The target is an anti-sigma factor antagonist from Planctomycetota, possibly a single domain of it: MADSSLSISDQSGVHVVGFRDNSILDVLTIQKIGRELYELVEKDGKLKIVLDFENVRFLSSQALGVLLTLKRKADKAGAAVVLARLRPELARVFKITNLDKMFAFFDSQDAALAHFGVQPAREEKK

The starting binder is an antibody Fv: VH: DVQLQESGPSLVKPSQTLSLTCSVTGDFWFLFEWSWIRKFPGNRLEYMGYVAYEGSAYYNPSLKSRISITRDTSKNQYYLDLNSVTTEDTATYYCANHFLIYWGQGTLVTVSA VL: DIVLTQSPATLSVTPGNSVSLSCRASQSVDGVVHWYQQKSHESPRLLIKFADFRASGIPSRFSGSGSGTDFTLSINSVETEDFGMYFCQQSFGFPSTFGGGTKLEIK

A model of the two together, with the target as the first chain:
Amino acid sequence: MADSSLSISDQSGVHVVGFRDNSILDVLTIQKIGRELYELVEKDGKLKIVLDFENVRFLSSQALGVLLTLKRKADKAGAAVVLARLRPELARVFKITNLDKMFAFFDSQDAALAHFGVQPAREEKK
Amino acid sequence: DVQLQESGPSLVKPSQTLSLTCSVTGDFWFLFEWSWIRKFPGNRLEYMGYVAYEGSAYYNPSLKSRISITRDTSKNQYYLDLNSVTTEDTATYYCANHFLIYWGQGTLVTVSA
Amino acid sequence: DIVLTQSPATLSVTPGNSVSLSCRASQSVDGVVHWYQQKSHESPRLLIKFADFRASGIPSRFSGSGSGTDFTLSINSVETEDFGMYFCQQSFGFPSTFGGGTKLEIK
């Protein structure tokens, strides 16, 4: 477990990536996170990734660029990247930038896991 | 359906502070960060800075000692102050959302004695 | 600062012909380049986001391409309303920067 802004767990072969910092990440942090994810995707072309945005309130233009680059690299490698739990304001940002056409979105982590054929875990109380 | 409108003086004397207001109306509930951009005579665009979601401002280093961007979220207004202006600060000033999708109409500010 | 160099500075074209506008970055900007049109006395209008994503309401004759340091805006079958200034912008680094522009004018 890194001390970084990410949490990564394996749910039956699906990498579930959470963001612990709910603020705007600086350019260096976003670039570092991006490089780590790009390398992972390029190493294993069957990788399945859920990016869980529950704690993310805002995305900078740099962060959107990292997500786009990750998706393009994943598609080339045969990996899959989906997004979960976007707040309505973030969903709207994807819409106005037309990035909504690049990604699949899910309302819950369980729905995203089910998309990859993983049986949903028991839900936790809020 | 997001509208931005710049307002402020069109003429400022050298050494004074240029102060502009951006007023935001419409369906902007998903937009929280706002930028100032200027266009010089000769069609050169310069990104000046923005105010972030948490209220901090981030400035182009070329302007850092002279620029202040602030906000009043109760009025949905965003402010640009540029200190110690010279004739080289003559430009059309725009406010925009941080992704530069929604722009104001722009306001020409001339710095002249 | 990341420098964006646009070429040509001026491009003269007969309506109906196709053109390509170039934007080159002084370093890789990882596809985080955007294109704007600006007509006289108007605000910039977003055409293309992230190198090749056409903004809502932009005609299909506009398209973008490129990666790394070299980016292109293409306009198929230029129409009379397309004449004006075109700017590229990077938001990969901070501060964001703009190219010097290409003026598209009638031949």
């Amino acid at each position: 477990m890194a001390d970084s802004s990410l949490s990564i767990s394996d749910q039956s072969g699906v990498h579930v990536v959470g963001f612990r910092d709910n603020s705007i990440l600086d350019v260096l942090t976003i670039q570092k996170i991006g490089r780590e994810l790009y390398e992972l995707v390029e190493k294993d072309g069957k990788l399945k990734i859920v990016l869980d945005f529950e704690n993310v309130r805002f995305l900078s233009s740099q962060a959107l660029g990292v997500l786009l680059t990750l998706k393009r690299k994943a598609d080339k490698a045969g990996a899959a990247v989906v997004l979960a739990r976007l707040r309505p304001e973030l969903a709207r940002v994807f819409k106005i930038t037309n990035l909504d056409k690049m990604f699949a979105f899910f309302d819950s982590q369980d729905a995203a896991l089910a998309h990859f054929g993983v049986q949903p875990a028991r839900e936790e109380k809020k | 359906d997001v509208q931005l409108q710049e307002s402020g003086p069109s003429l400022v004397k050298p050494s004074q502070t240029l102060s502009l207001t951006c007023s935001v109306t419409g369906d902007f509930w998903f937009l929280f960060e706002w930028s100032w951009i200027r266009k010089f005579p000769g069609n050169r665009l310069e990104y000046m800075g923005y105010v972030a979601y948490e209220g901090s401002a981030y400035y182009n280093p070329s302007l850092k000692s002279r620029i202040s961007i602030t906000r009043d979220t109760s009025k949905n207004q965003y402010y640009l102050d540029l200190n110690s202006v010279t004739t080289e600060d003559t430009a059309t000033y725009y406010c925009a959302n941080h992704f530069l999708i929604y722009w104001g109409q722009g306001t020409l500010v001339t710095v002249s004695a | 600062d990341i420098v964006l160099t646009q070429s040509p500075a001026t491009l003269s074209v007969t309506p109906g012909n196709s053109v390509s506008l170039s934007c080159r970055a002084s370093q890789s900007v990882d596809g985080v380049v955007h294109w704007y049109q600006q007509k006289s006395h108007e605000s910039p209008r977003l055409l293309i986001k992230f190198a090749d994503f056409r903004a809502s309401g932009i005609p299909s004759r506009f398209s973008g391409s490129g990666s790394g340091t070299d980016f292109t805006l293409s306009i198929n079958s230029v129409e009379t309303e397309d004449f004006g200034m075109y700017f590229c912008q990077q938001s990969f680094g901070f501060p964001s920067t703009f190219g010097g522009g290409t003026k598209l004018e009638i031949k």

Residues are numbered sequentially along each chain, not by an antibody convention. All structures and effects on binding described here come from computer prediction, not from laboratory measurement.

The site is a largely helical surface with a hydrophobic middle and polar edges. Heavy-chain W29 and F30 lie against target E89 and R92, heavy-chain F99 meets target S61, L64 and V93, and light-chain F50 covers target L68 and L99. Light-chain D52 forms a salt bridge with target R72. Each step mutates the parent, the best design so far, and is judged against it.

Step 1 introduces light-chain F53R and G93H, and predicted affinity falls sharply. In the parent, light-chain F53 rests on target N98 and M102, while light-chain G93 grazes target Q62. The variant cannot be placed reliably on the target, so there are no new contacts to explain the loss.

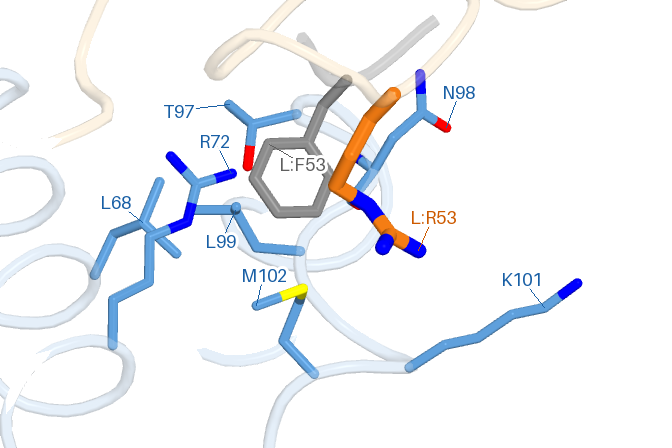
Light-chain F53R near target L68, N98 and M102, with the old side chain gray, the new one orange and target residues blue. The close-ups each come from a single predicted structure, whose polar contacts are dashed; a bond that most other predictions lack is treated as absent in the text.

Step 2 makes heavy-chain F30D and I101F, and the computed call is worse. Both positions let go of target I96, and position 30 also leaves target E89 and R92. Heavy-chain F28 and L100 take over some packing, but heavy-chain W29 loses target P88 and E89, suggesting a poorer fit across this patch.

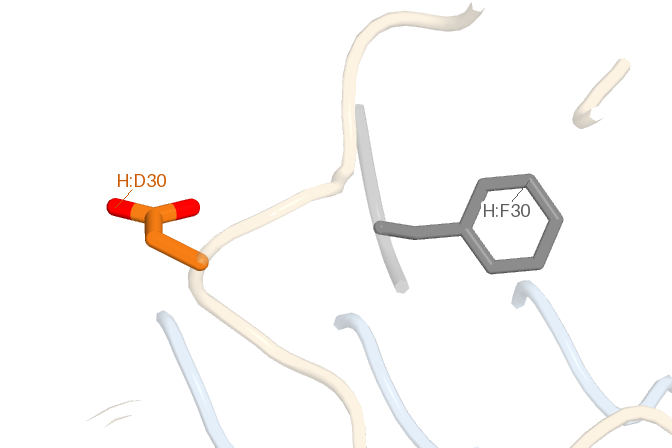
Heavy-chain F30D, with the old binder laid onto the new pose and no target residue near enough to draw.

Step 3 combines heavy-chain E33Q with light-chain F50I, and the modelled interaction suffers greatly. Heavy-chain E33 has no lasting contact in the parent, whereas light-chain F50 covers two target leucines. Isoleucine, branched close to the backbone, may fit there badly, but no dependable structure emerges to show it.

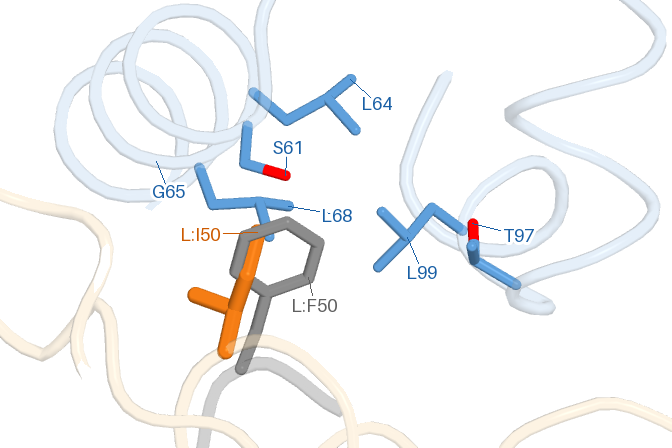
Light-chain F50I near target L64, L68 and L99.

In step 4, the light-chain F53I and S91D form is predicted to outperform the parent. Isoleucine keeps the ring's contacts with target N98 and M102. Aspartate preserves the serine's hydrogen bond to target S61 and adds one to target Q62, as a carboxylate with two accepting oxygens can. Light-chain K49 also meets target T97, and light-chain S56 hydrogen-bonds to target N98. Either mutation could be responsible, and both pass into the new parent.

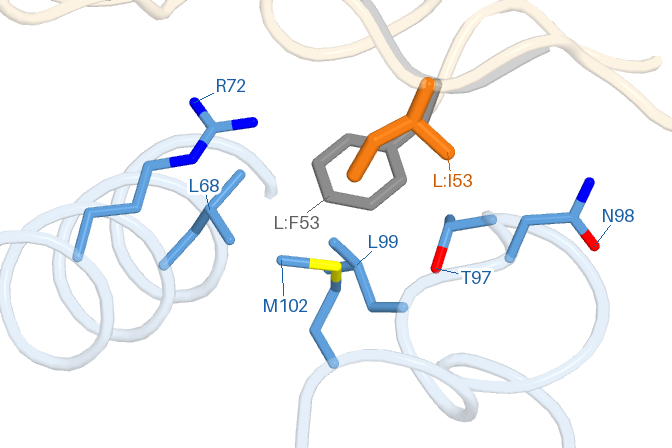
Light-chain F53I near target N98, L99 and M102.

Step 5, heavy-chain W29I with the light-chain reversion D91S, appears detrimental to predicted binding. The broad tryptophan ring spans target P88, E89 and R92, while isoleucine holds none of them. Serine keeps the bond to target S61 but drops the one to Q62. Both losses may contribute.

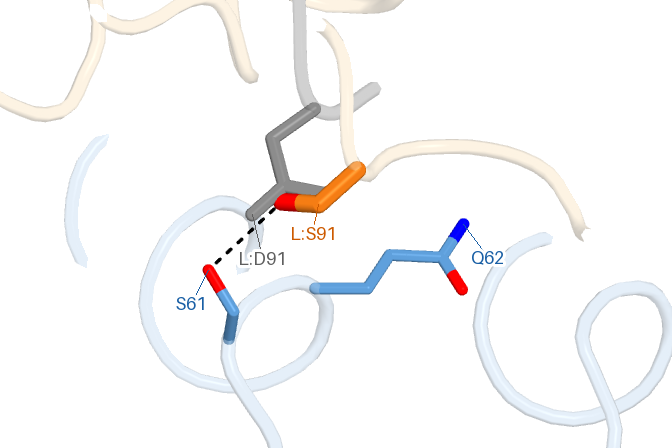
Light-chain D91S beside target S61 and Q62.

With heavy-chain F99V and light-chain F50Y in step 6, the binder is expected to bind less readily. Valine touches target S61 and T97 but no longer reaches target L64 and V93. Tyrosine retains the packing of light-chain F50 and adds a hydrogen bond from its backbone to target R72. The lost hydrophobic reach at heavy-chain 99 therefore seems the likelier cause.

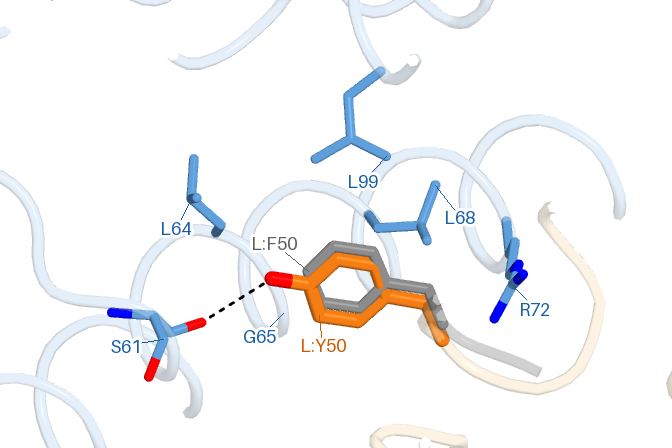
Light-chain F50Y near target L64, L68, R72 and L99.

Following heavy-chain F30E and E33Y in step 7, predicted affinity is roughly maintained. Glutamate at 30 gives up target E89, R92 and I96. Tyrosine at 33 settles against target L25 and F58, where the old glutamate only brushed L25. The new packing may offset the loss, and the parent is kept.

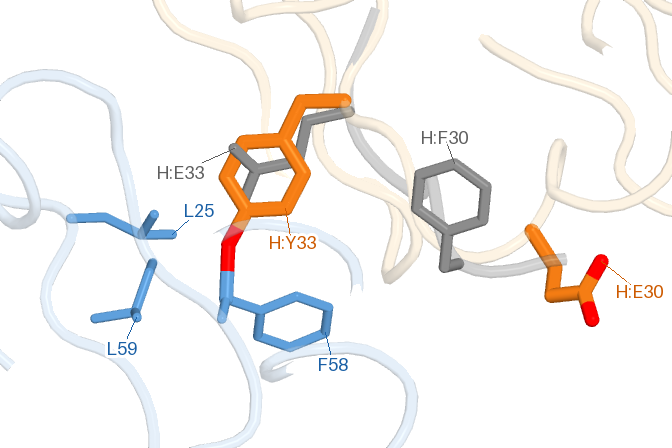
Heavy-chain F30E and E33Y with target L25, F58 and L59, the old binder laid onto the new pose.

Step 8 makes light-chain G31L and S96Y, and the computed call is better. Leucine reaches target G65 and L68, where glycine had no stable contact. A helical glycine such as target G65 leaves a shallow hollow that a nonpolar side chain can fill. Light-chain position 96 holds no contact before or after, though heavy-chain Y102 now meets target I96. Leucine offers the more direct explanation, but an indirect effect of the new tyrosine is possible. Both mutations join the parent.

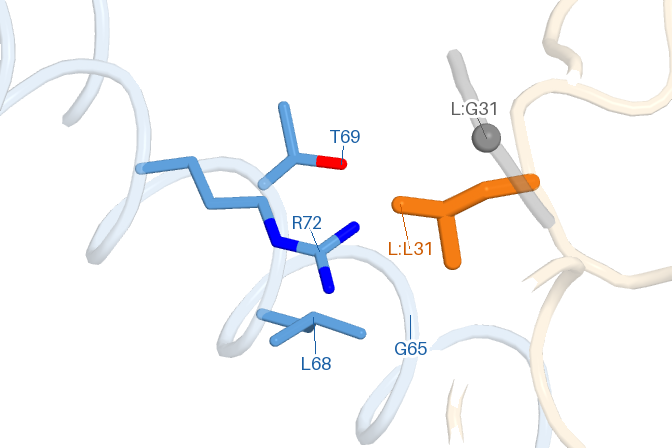
Light-chain G31L near target G65, L68, T69 and R72.

Step 9 brings heavy-chain F28T and Y53I, and the modelled interaction is essentially unaffected. Neither old ring holds the target in this parent, threonine stays clear too, and isoleucine only skims target F58. Some contacts elsewhere lapse without evident cost, including a salt bridge from heavy-chain D27 to target R92. Neither mutation is retained.

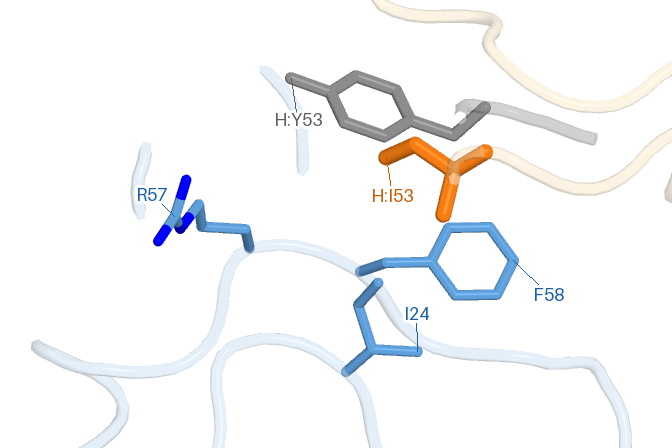
Heavy-chain Y53I near target I24, R57 and F58.

In step 10, the heavy-chain F30W and light-chain D91T form is predicted to perform far worse than the parent. Tryptophan keeps target E89, R92 and I96, but its neighbour, heavy-chain W29, loses R92. Threonine touches target S61 without the hydrogen bond that aspartate and serine both make. Crowding between the tryptophans, the missing bond, or both could account for the drop.

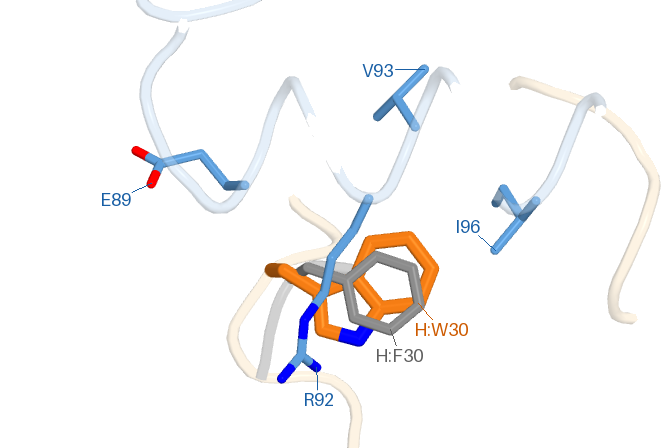
Heavy-chain F30W near target E89, R92, V93 and I96.

Step 11, light-chain F50L with G93E, appears inconsequential for predicted binding. Leucine loses target S61 but still covers target L64, G65, L68 and L99, so this patch seems not to require an aromatic ring. Glutamate finds no partner where glycine grazed target Q62. The parent stands.

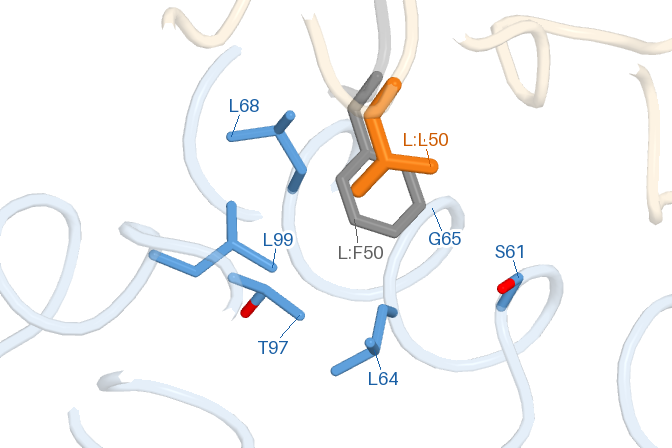
Light-chain F50L near target L64, G65, L68 and L99.

With heavy-chain F32I and light-chain F50Y in step 12, the binder is expected to bind about as before. Heavy-chain position 32 trades packing against target E89 for a glancing touch on target F58. Tyrosine keeps the contacts of light-chain F50 and hydrogen-bonds to both the backbone and side chain of target S61. These effects may cancel or may each be small, and neither mutation is kept.

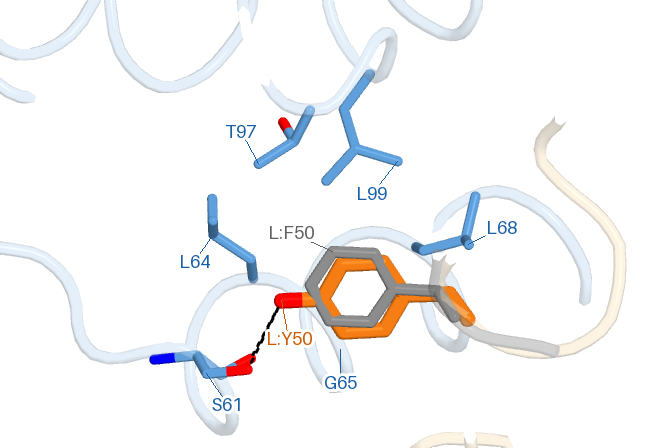
Light-chain F50Y near target S61, L64 and L68.

Following light-chain F50Y and A55Q in step 13, predicted affinity holds about level, and the parent stays. Tyrosine again bonds to target S61, and glutamine bonds to the backbone of target T97, where alanine only brushed target N98. New hydrogen bonds may bring little because the polar groups must first give up water. Tyrosine's tolerance in these two steps also points toward heavy-chain F99V as the liability in step 6, although the parent differed there.

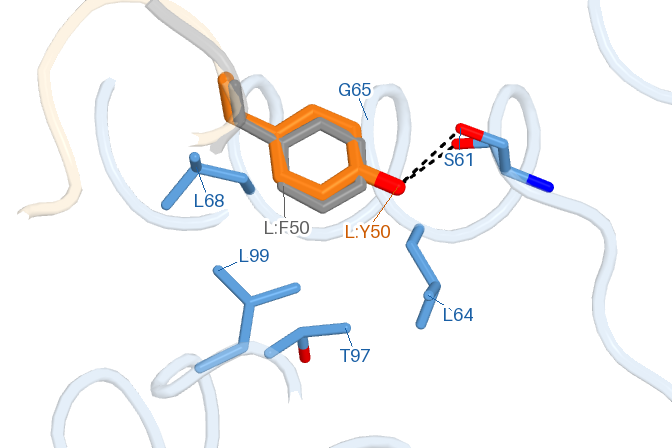
Light-chain F50Y near target S61, T97 and L99.

Step 14 makes light-chain L31Y and I53P, and the computed call is far worse. Tyrosine lies on target T69 and R72 instead of G65 and L68. Proline keeps target L99 but abandons L68, N98 and M102, and may also distort its loop. Across the interface, heavy-chain W29 loses target P88, E89 and R92, which suggests that the whole binder shifts.

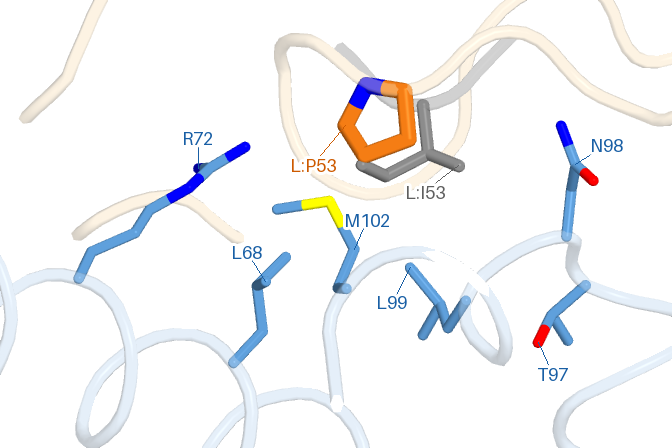
Light-chain I53P near target L68, N98, L99 and M102.

Step 15 pairs light-chain I53T with F92L, and the modelled interaction suffers badly. Threonine, smaller and more polar than isoleucine, keeps target N98 and L99 but loses the hydrophobic L68 and M102. Leucine at 92 lacks the old backbone hydrogen bond to target Q62 and only skims the surface. Either loss could matter, as could light-chain L31 slipping off target G65.

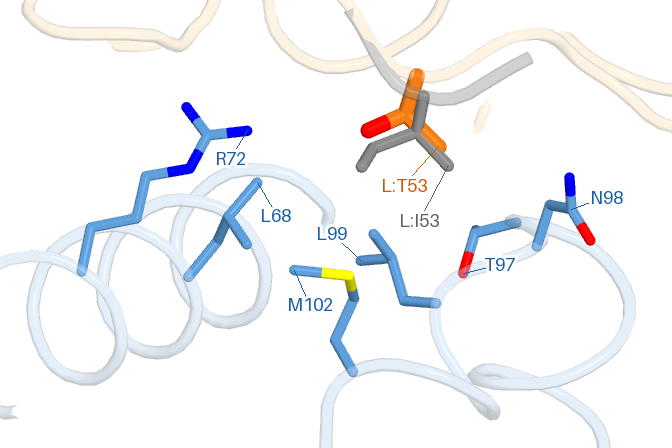
Light-chain I53T near target L68, N98, L99 and M102.

In step 16, the light-chain F50T and R54H form is predicted to perform much worse than the parent. Threonine retains only target L68 from the broad patch under the ring, and light-chain L31 again leaves target G65. Histidine preserves the backbone hydrogen bond to target N98, so the lost packing at light-chain 50 is the more plausible cause.

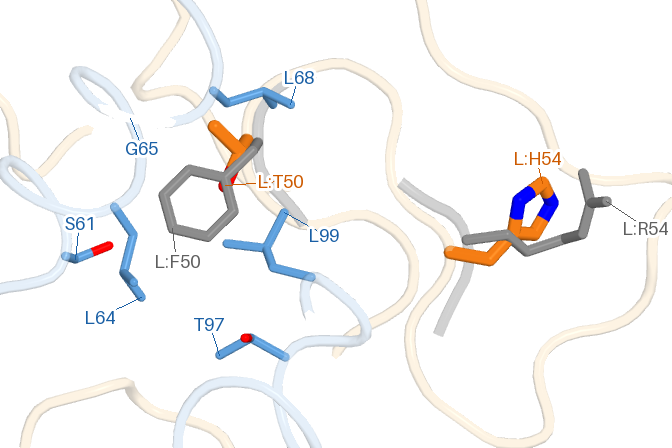
Light-chain F50T and R54H with target S61, L64, G65, L68 and L99.

The best design is the one from step 8, carrying light-chain G31L, F53I, S91D and S96Y: VH: DVQLQESGPSLVKPSQTLSLTCSVTGDFWFLFEWSWIRKFPGNRLEYMGYVAYEGSAYYNPSLKSRISITRDTSKNQYYLDLNSVTTEDTATYYCANHFLIYWGQGTLVTVSA VL: DIVLTQSPATLSVTPGNSVSLSCRASQSVDLVVHWYQQKSHESPRLLIKFADIRASGIPSRFSGSGSGTDFTLSINSVETEDFGMYFCQQDFGFPYTFGGGTKLEIK

Its heavy chain is unchanged, its interface is modelled with confidence, and it is predicted to bind far better than the starting antibody.

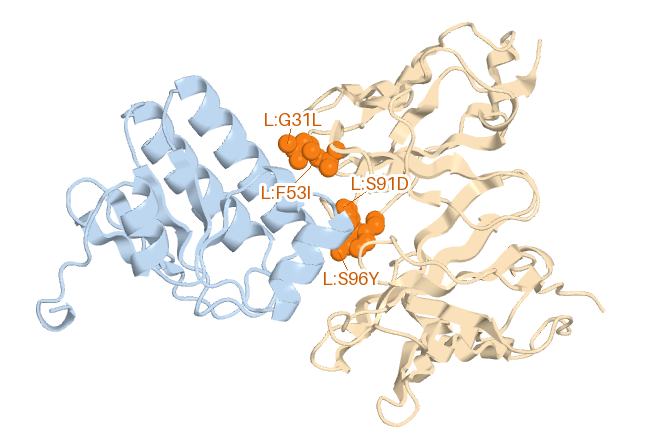
The final complex, with the target pale blue, the binder pale orange and the side chains that differ from the start as orange spheres.

Against this target, the predictions favor nonpolar coverage of the surface formed by its L64, G65, L68, L99 and M102. That means leucine at light-chain 31, isoleucine at light-chain 53, and phenylalanine, leucine or tyrosine at light-chain 50. They also favor keeping heavy-chain F99 on target L64 and V93, and heavy-chain W29 over target P88, E89 and R92. Heavy-chain F30 adds to that patch, though it is replaceable in a variant that gains packing elsewhere. Around this core, the favored polar contacts are light-chain D91 with target S61, light-chain D52 with target R72, and bonds from the light-chain backbone to target Q62 and N98.

Because the mutations come in pairs, these preferences remain inferences. With that caution, the predictions argue against isoleucine or threonine at light-chain 50, arginine, proline or threonine at light-chain 53, threonine at light-chain 91, and smaller branched side chains at heavy-chain 29 and 99. Extra hydrogen bonds do not reliably raise predicted affinity, and the favored designs keep the hydrophobic middle of the site covered.